# A nanobody against a VapC family toxin

The target was the type II toxin-antitoxin system VapC family toxin from *Candidatus* Planktophila versatilis.

Target sequence: MLLDSSVLIAILNPEDKHHQIAVDSFSESHRYQFSALSITEVLPAAFKAGTSQAVMGKLLQIATEIIALDSQIAELAASIRVSQGLKTPDAIISASATQTKAQLWTLDAKLAKAHKGARLLA

Starting nanobody, numbered sequentially along the chain: EVQLVESGGGLVQPGGSLRLSCAASGVTFSTIQMGWFRQAPGKGREFVATHSRFASPDRTNYADSVKGRFTISRDNAGNSVYLQMNSLRAEDTAVYYCLFAQYLTDNHPRIRVYWGQGTQVTVSS

The two are predicted to dock like this:
């Protein structure tokens, strides 16, 4: 499974309204991935709080692979922006899941509707 | 397949020293980061130290709680990482885990993360 930034934020933040759903959906018997873009979306708050190393450690415990943005994923993301009307971050995440043949998990209903086969956790 | 084996844990008195080792098998020179994390009973796993090969010289980072007392190093020939722990305190008691991050391009570019099974460090009188 490839985890959208919304799912990562929900897992990492006990005060997130979707925290329990995200944690309950998680199984150690599955392999999880996320896009390197999600680091850019998750870590700014941690840098401001001086906790970036701790939060990065938690991200590394959640997933076994971090998917880089290469030119093939970027080209596919550009196509998805046009066909699905997604903003760049969501298009990159959708393209990453497509390219790695992983099921996309998200808490964002718009992304779940746009990406066929996505799992909306809430 | 990459396998990580930690060793060097044990029981030590406050103010004592230990040297942890982590040996990796199945790893290539594409290993870009090595590190140590620890988990005390009833707490989450927390960052201790990292050694990165992205910069010249190699970059090291430490948690504030261990800075000046702990030193991370690596053996280039053996794909091993070490944690020298000096001036140990009761709050350093935890299971210590090593981490390796490997850059892979055999399919699509990605970083794969491996964790060891852990070694117990106990600091007690």
């Amino acid at each position: 499974m490839l985890l959208d930034s919304s799912v990562l934020i929900a897992i990492l933040n006990p005060e997130d309204k979707h925290h329990q759903i995200a944690v309950d959906s998680f199984s150690e018997s599955h392999r999880y991935q996320f896009s390197a873009l999600s680091i850019t979306e998750v870590l700014p708050a941690a840098f401001k709080a001086g906790t970036s190393q701790a939060v990065m450690g938690k991200l590394l415990q959640i997933a076994t692979e971090i998917i880089a943005l290469d030119s093939q994923i970027a080209e596919l993301a550009a196509s998805i922006r046009v066909s699905q009307g997604l903003k760049t971050p969501d298009a990159i995440i959708s393209a990453s899941a497509t390219q790695t043949k992983a099921q996309l998990w998200t808490l964002d209903a718009k992304l779940a509707k746009a990406h066929k086969g996505a799992r909306l956790l809430a | 397949e990459v396998q990580l084996v930690e060793s060097g844990g044990g029981l030590v008195q406050p103010g004592g020293s230990l040297r942890l080792s982590c040996a990796a098998s199945g790893v290539t020179f594409s290993t870009i980061q090595m590190g140590w994390f620890r988990q005390a009973p009833g707490k989450g796993r927390e960052f201790v130290a990292t050694h990165s090969r992205f910069a010249s010289p190699d970059r090291t980072n430490y948690a504030d709680s261990v800075k000046g007392r702990f030193t991370i190093s690596r053996d280039n020939a053996g794909n091993s990482v070490y944690l020298q722990m000096n001036s140990l305190r009761a709050e350093d008691t935890a299971v210590y885990y090593c981490l390796f991050a490997q850059y892979l391009t055999d399919n699509h570019p990605r970083i794969r993360v491996y964790w060891g099974q852990g070694t117990q460090v106990t600091v007690s009188s």

All structures and binding effects described here were computed, and none is an experimental finding.

## 1. H108F+V113L

In the binder's CDR3, His108 lay against target Ile67 and Thr100, while Val113 touched target Leu60 and shared a backbone hydrogen bond with Thr64. The binder with H108F+V113L was predicted to outbind the starting design and became the running best. Phe108 kept the histidine's partners, and Leu113 added packing on target Thr64 and Ile66. Fuller nonpolar coverage probably helped, though neither mutation was isolated.

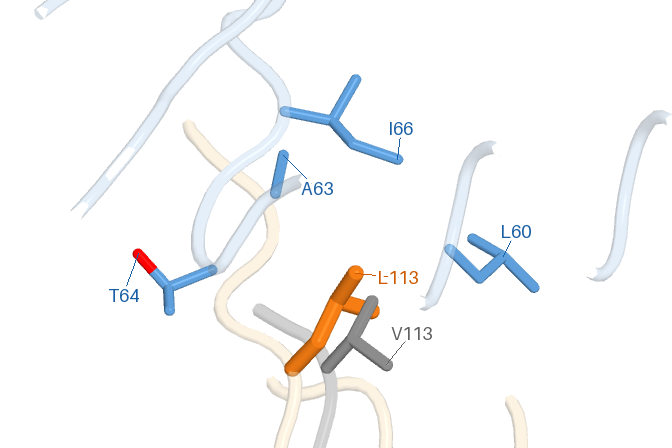
V113L near target Leu60, Thr64 and Ile66, with the old side chain gray, the new one orange and target residues blue. These views use one predicted model apiece and draw its polar contacts as dashes; the text follows the consensus of the predictions, so the two can differ.

## 2. L99F+F108N+R112K

Binder Leu99 touched target Leu60, Phe108 covered Ile67 and Thr100, and Arg112 formed a salt bridge with Glu65. This variant was predicted to bind less tightly than the running best. Phe99 still met Leu60, but Asn108 only grazed its partners, and Lys112 lacked the salt bridge and sat near the target's like-charged Arg31. Either loss could have contributed.

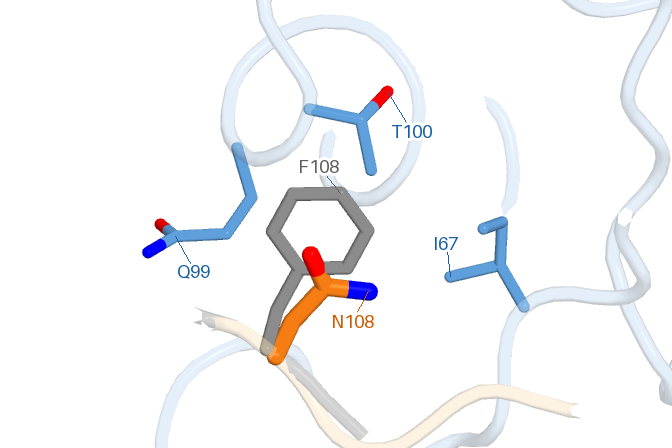
F108N beside target Ile67, Gln99 and Thr100.

## 3. F108Y+L113I

Binder Phe108 rested on target Ile67 and Thr100, and Leu113 on Leu60, Thr64 and Ile66. The F108Y+L113I change was predicted to help binding and was carried forward. Both new residues kept the same partners, while binder Arg112 came near target Arg31. These contacts did not explain the gain.

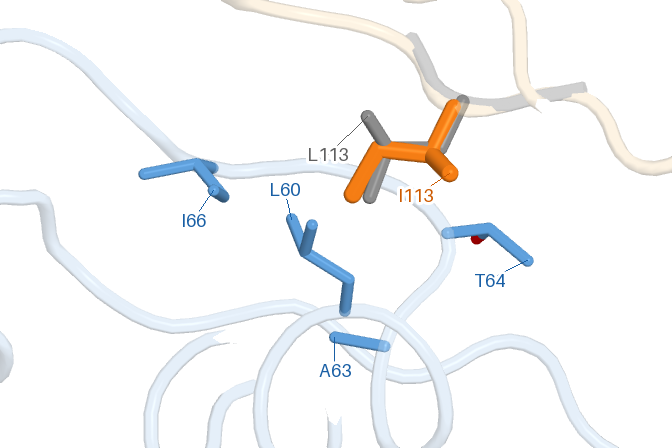
L113I beside target Leu60, Thr64 and Ile66.

## 4. L99I+Y108F+R110S

Binder Arg110 paired with target Glu65 and lay along Ile67; Leu99 met Leu60, and Tyr108 met Ile67 and Thr100. On this prediction, L99I+Y108F+R110S would make binding much weaker. Packing partners were retained, but Ser110 offered Glu65 only a neutral hydrogen bond, and binder Arg45 lost a backbone hydrogen bond to target Gln61. The missing charge pair was a plausible cause.

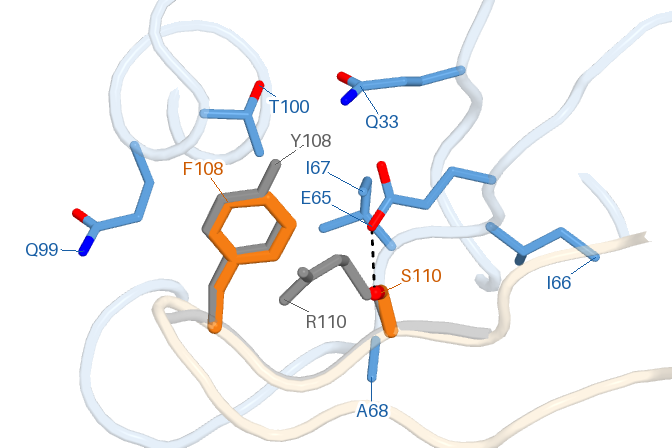
Y108F and R110S near target Gln33, Glu65, Ile67 and Thr100.

## 5. Y108F+P109I

Next to binder Tyr108, which covered target Ile67 and Thr100, Pro109 touched Ala68 and Asp70 and made a backbone hydrogen bond with Ala68. In the model, Y108F+P109I seemed to hurt binding. Ile109 kept that bond, but Phe108 left its usual site and merely brushed Ala68. Because phenylalanine had occupied that site before, losing proline's rigidity may have displaced it.

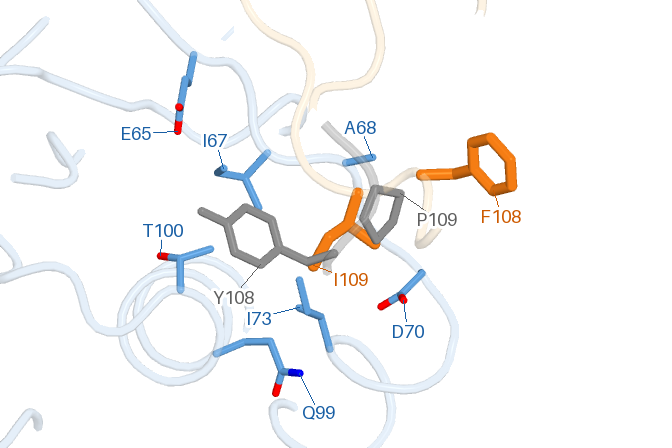
P109I and Y108F near target Ile67, Ala68, Asp70 and Thr100.

## 6. F54S+D58E

The binder's CDR2 residues Phe54 and Asp58 had no lasting contact with the target. The binder with F54S+D58E was predicted to roughly match the running best, which stayed unchanged. Neither replacement engaged the target, and binder Arg112 moving away from target Arg31 brought no evident benefit.

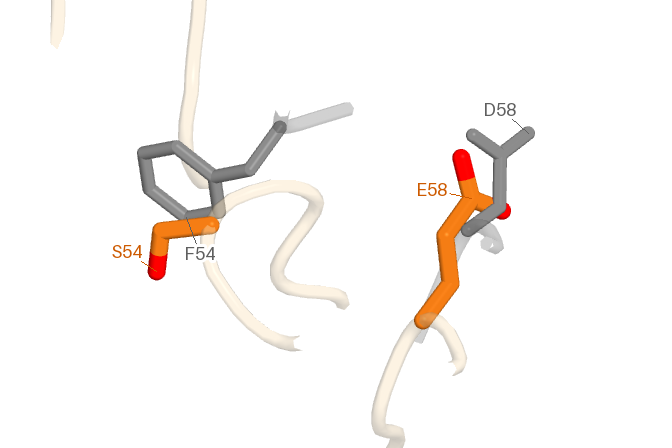
F54S and D58E, with no target residue close enough to draw.

## 7. I32Q+Q33I+I111L

The binder's Ile32 and Gln33, in CDR1, made no consistent target contact, and Ile111 shared a backbone hydrogen bond with target Ile66. This variant was predicted to bind more tightly and became the running best.

Leu111 added packing on Ile66, while the CDR1 pair stayed off the interface. Binder Phe37 reached target Gln61, and binder Asn61 hydrogen-bonded to Gln53. Binder Arg112 traded its Glu65 salt bridge for a hydrogen bond to the Thr64 backbone, and Trp115 left Leu60. The gain may have reflected an overall reseating of the binder.

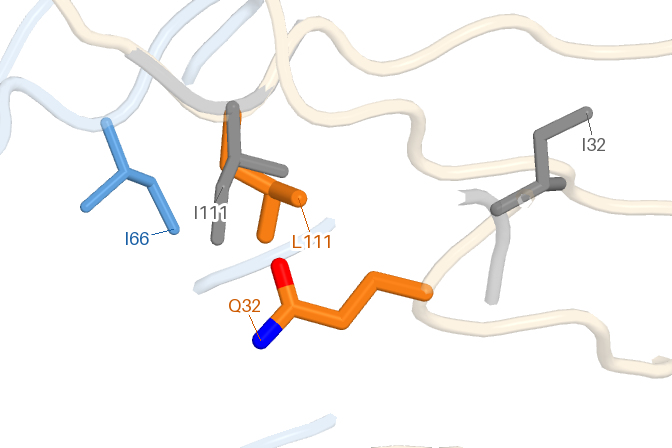
I111L and I32Q, with target Ile66.

## 8. Y108G+R110L+I113Q

Binder Tyr108 now supplemented its packing with hydrogen bonds to target Gln33 and Glu65. Arg110 paired with Glu65, and Ile113 covered Leu60, Thr64 and Ile66. The Y108G+R110L+I113Q change was predicted to hurt binding severely. No reliable complex emerged, probably because a ring, a charge and a nonpolar contact were removed together.

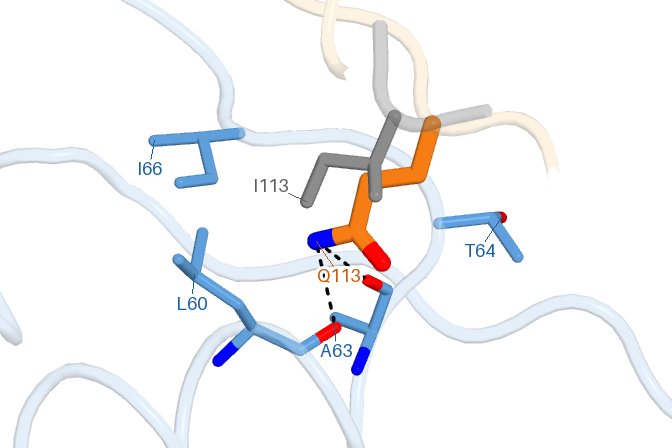
I113Q beside target Leu60, Thr64 and Ile66.

## 9. S30E+I113L

Binder Ser30, in CDR1, had no stable target partner, whereas Ile113 touched target Leu60, Thr64 and Ile66. On this prediction, S30E+I113L would make binding weaker. Glu30 stayed off the interface and Leu113 missed Ile66. Binder Phe37 lost target Gln61 and binder Asn61 lost Gln53, perhaps outweighing the restored contacts of Arg112 with Glu65 and Trp115 with Leu60.

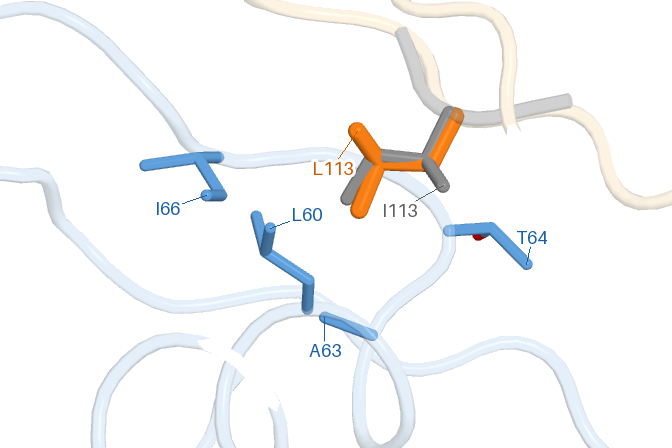
I113L beside target Leu60, Thr64 and Ile66.

## 10. Y108W+R110Q+L111P

Binder Tyr108 and Arg110 both engaged target Glu65 and Ile67, and Leu111 held Ile66 through packing and a backbone hydrogen bond. In the model, Y108W+R110Q+L111P seemed to hurt binding badly, and the binder could not be placed with confidence. Proline lacks a backbone NH and may have disrupted pairing with the target strand; the lost hydroxyl and charge could also have mattered.

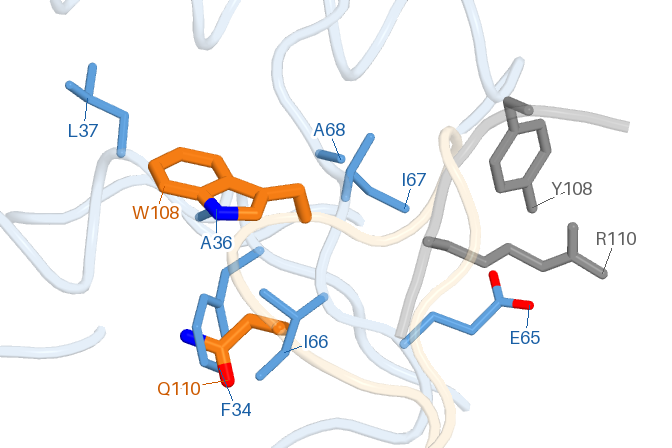
Y108W and R110Q laid onto the earlier design's pose, near target Glu65, Ile66, Ile67 and Ala68.

## 11. L99N+Y103G

In CDR3, binder Leu99 rested on target Leu60 and Tyr103 on Ala68. The binder with L99N+Y103G was predicted to fall far short of the running best, and its position on the target was uncertain. Polar asparagine probably suited Leu60 poorly, while glycine removed a ring and may have loosened the loop.

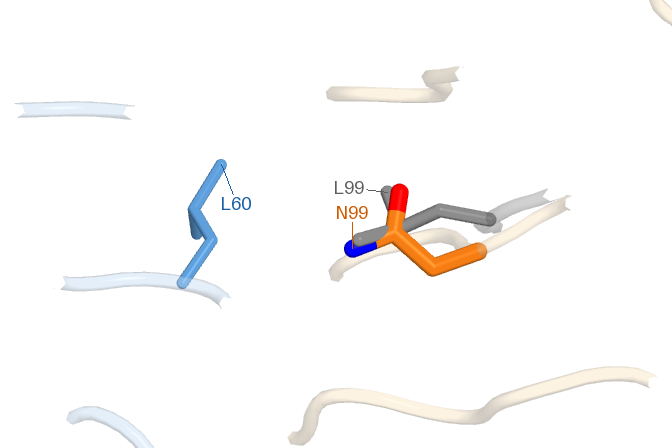
L99N beside target Leu60.

## 12. L111Y+I113P

Binder Leu111 and Ile113 made backbone hydrogen bonds with target Ile66 and Thr64, respectively, besides packing there. This variant was predicted to bind far less tightly than the running best. Tyr111 kept its bond but lost the packing. Pro113 touched Leu60 and Ala63 without bonding to Thr64, and several framework contacts with target Gln53 and Gln61 disappeared. Interrupted backbone pairing was a likely cause.

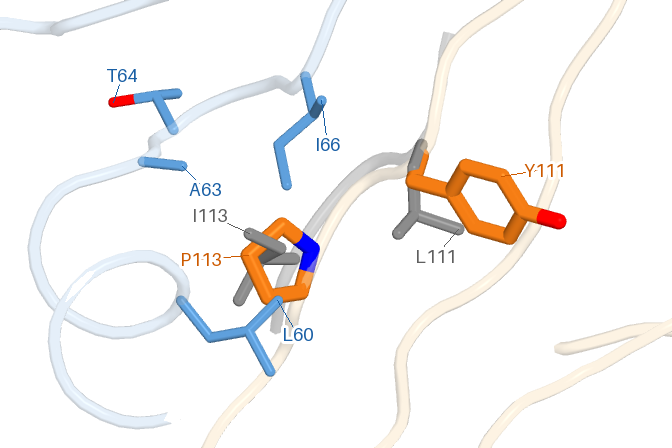
I113P and L111Y near target Leu60, Ala63, Thr64 and Ile66.

## 13. L99V+L111K

Binder Leu99 and Leu111 lay against target Leu60 and Ile66, respectively. The L99V+L111K change was predicted to hurt binding greatly and gave no dependable binding geometry. Valine may have been too short to reach Leu60, and lysine's charge was probably unwelcome beside nonpolar Ile66.

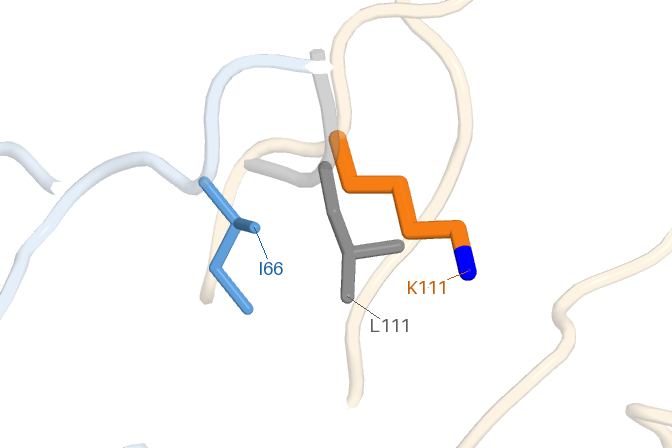
L111K beside target Ile66.

## 14. F29G+S52L+I113L

Binder Phe29 in CDR1 and Ser52 in CDR2 had no persistent target contacts; Ile113 covered target Leu60, Thr64 and Ile66. On this prediction, F29G+S52L+I113L would make binding stronger, and the candidate became the running best.

Leu113 again missed Ile66, but the framework contacts survived, and binder Arg112 exchanged its Thr64 bond for the Glu65 salt bridge. Since I113L also appeared in the less favorable candidate 9, Gly29 or Leu52 may have helped indirectly, although neither engaged the target.

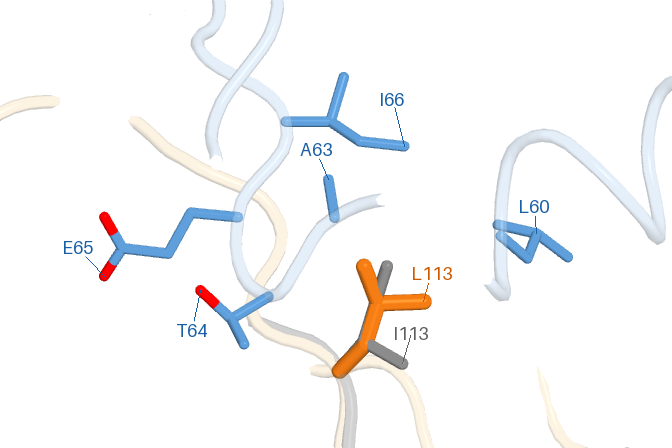
I113L near target Leu60, Thr64, Glu65 and Ile66.

## 15. P109S+L113P

Binder Pro109 touched target Ala68 and Asp70, while Leu113 packed on Leu60 and Thr64 and bonded to the Thr64 backbone. In the model, P109S+L113P seemed to hurt binding sharply. Ser109 gained a hydrogen bond to Asp70, but Pro113 again lacked the Thr64 bond. Binder Phe37 lost target Gln61, Arg45 lost its hydrogen bond there, and Tyr108 lost its bond to Gln33. The resemblance to candidate 12 implicated Pro113.

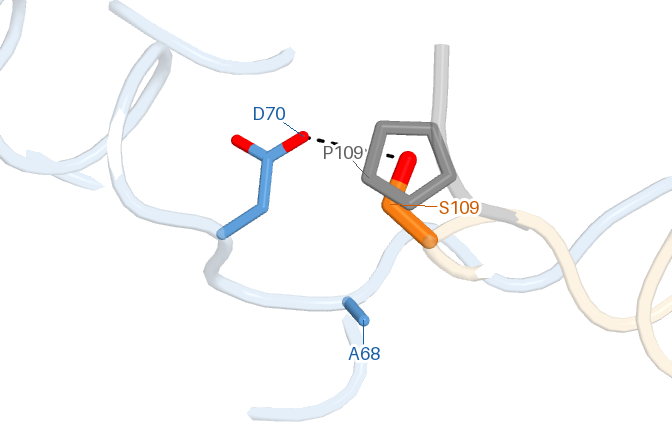
P109S beside target Ala68 and Asp70.

## The resulting design

Candidate 14 was the best overall and was predicted to bind far better than the start, with a confidently modelled interface. It carried F29G, I32Q, Q33I, S52L, H108Y, I111L and V113L.

Final sequence: EVQLVESGGGLVQPGGSLRLSCAASGVTGSTQIMGWFRQAPGKGREFVATHLRFASPDRTNYADSVKGRFTISRDNAGNSVYLQMNSLRAEDTAVYYCLFAQYLTDNYPRLRLYWGQGTQVTVSS

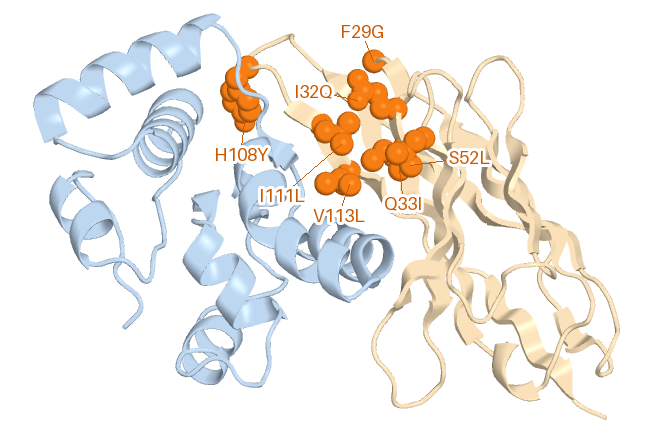
The final complex, with the target pale blue, the binder pale orange and side chains that differ from the start as orange spheres.

## What the predictions favored

The predictions favored a CDR3 running along the target's Glu65–Ile67 strand, with binder positions 109, 111 and 113 making backbone hydrogen bonds to target Ala68, Ile66 and Thr64. Proline suited 109, leucine 111, and leucine or isoleucine 113. Position 108 favored an aromatic ring over target Ile67 and Thr100, with tyrosine also able to bond to Gln33 and Glu65. Arginines at 110 and 112 complemented Glu65, and leucine at 99 covered Leu60. The binder's framework Phe37, Arg45, Phe47, Asn61 and Trp115 completed the interface around target Gln53, Gly57 and Gln61.

The predictions argued against proline at binder 111 or 113, removing the ring at 108 or the charge at 110, and polar or charged replacements at 99, 111 or 113. Because every candidate combined mutations, these preferences remained inferences.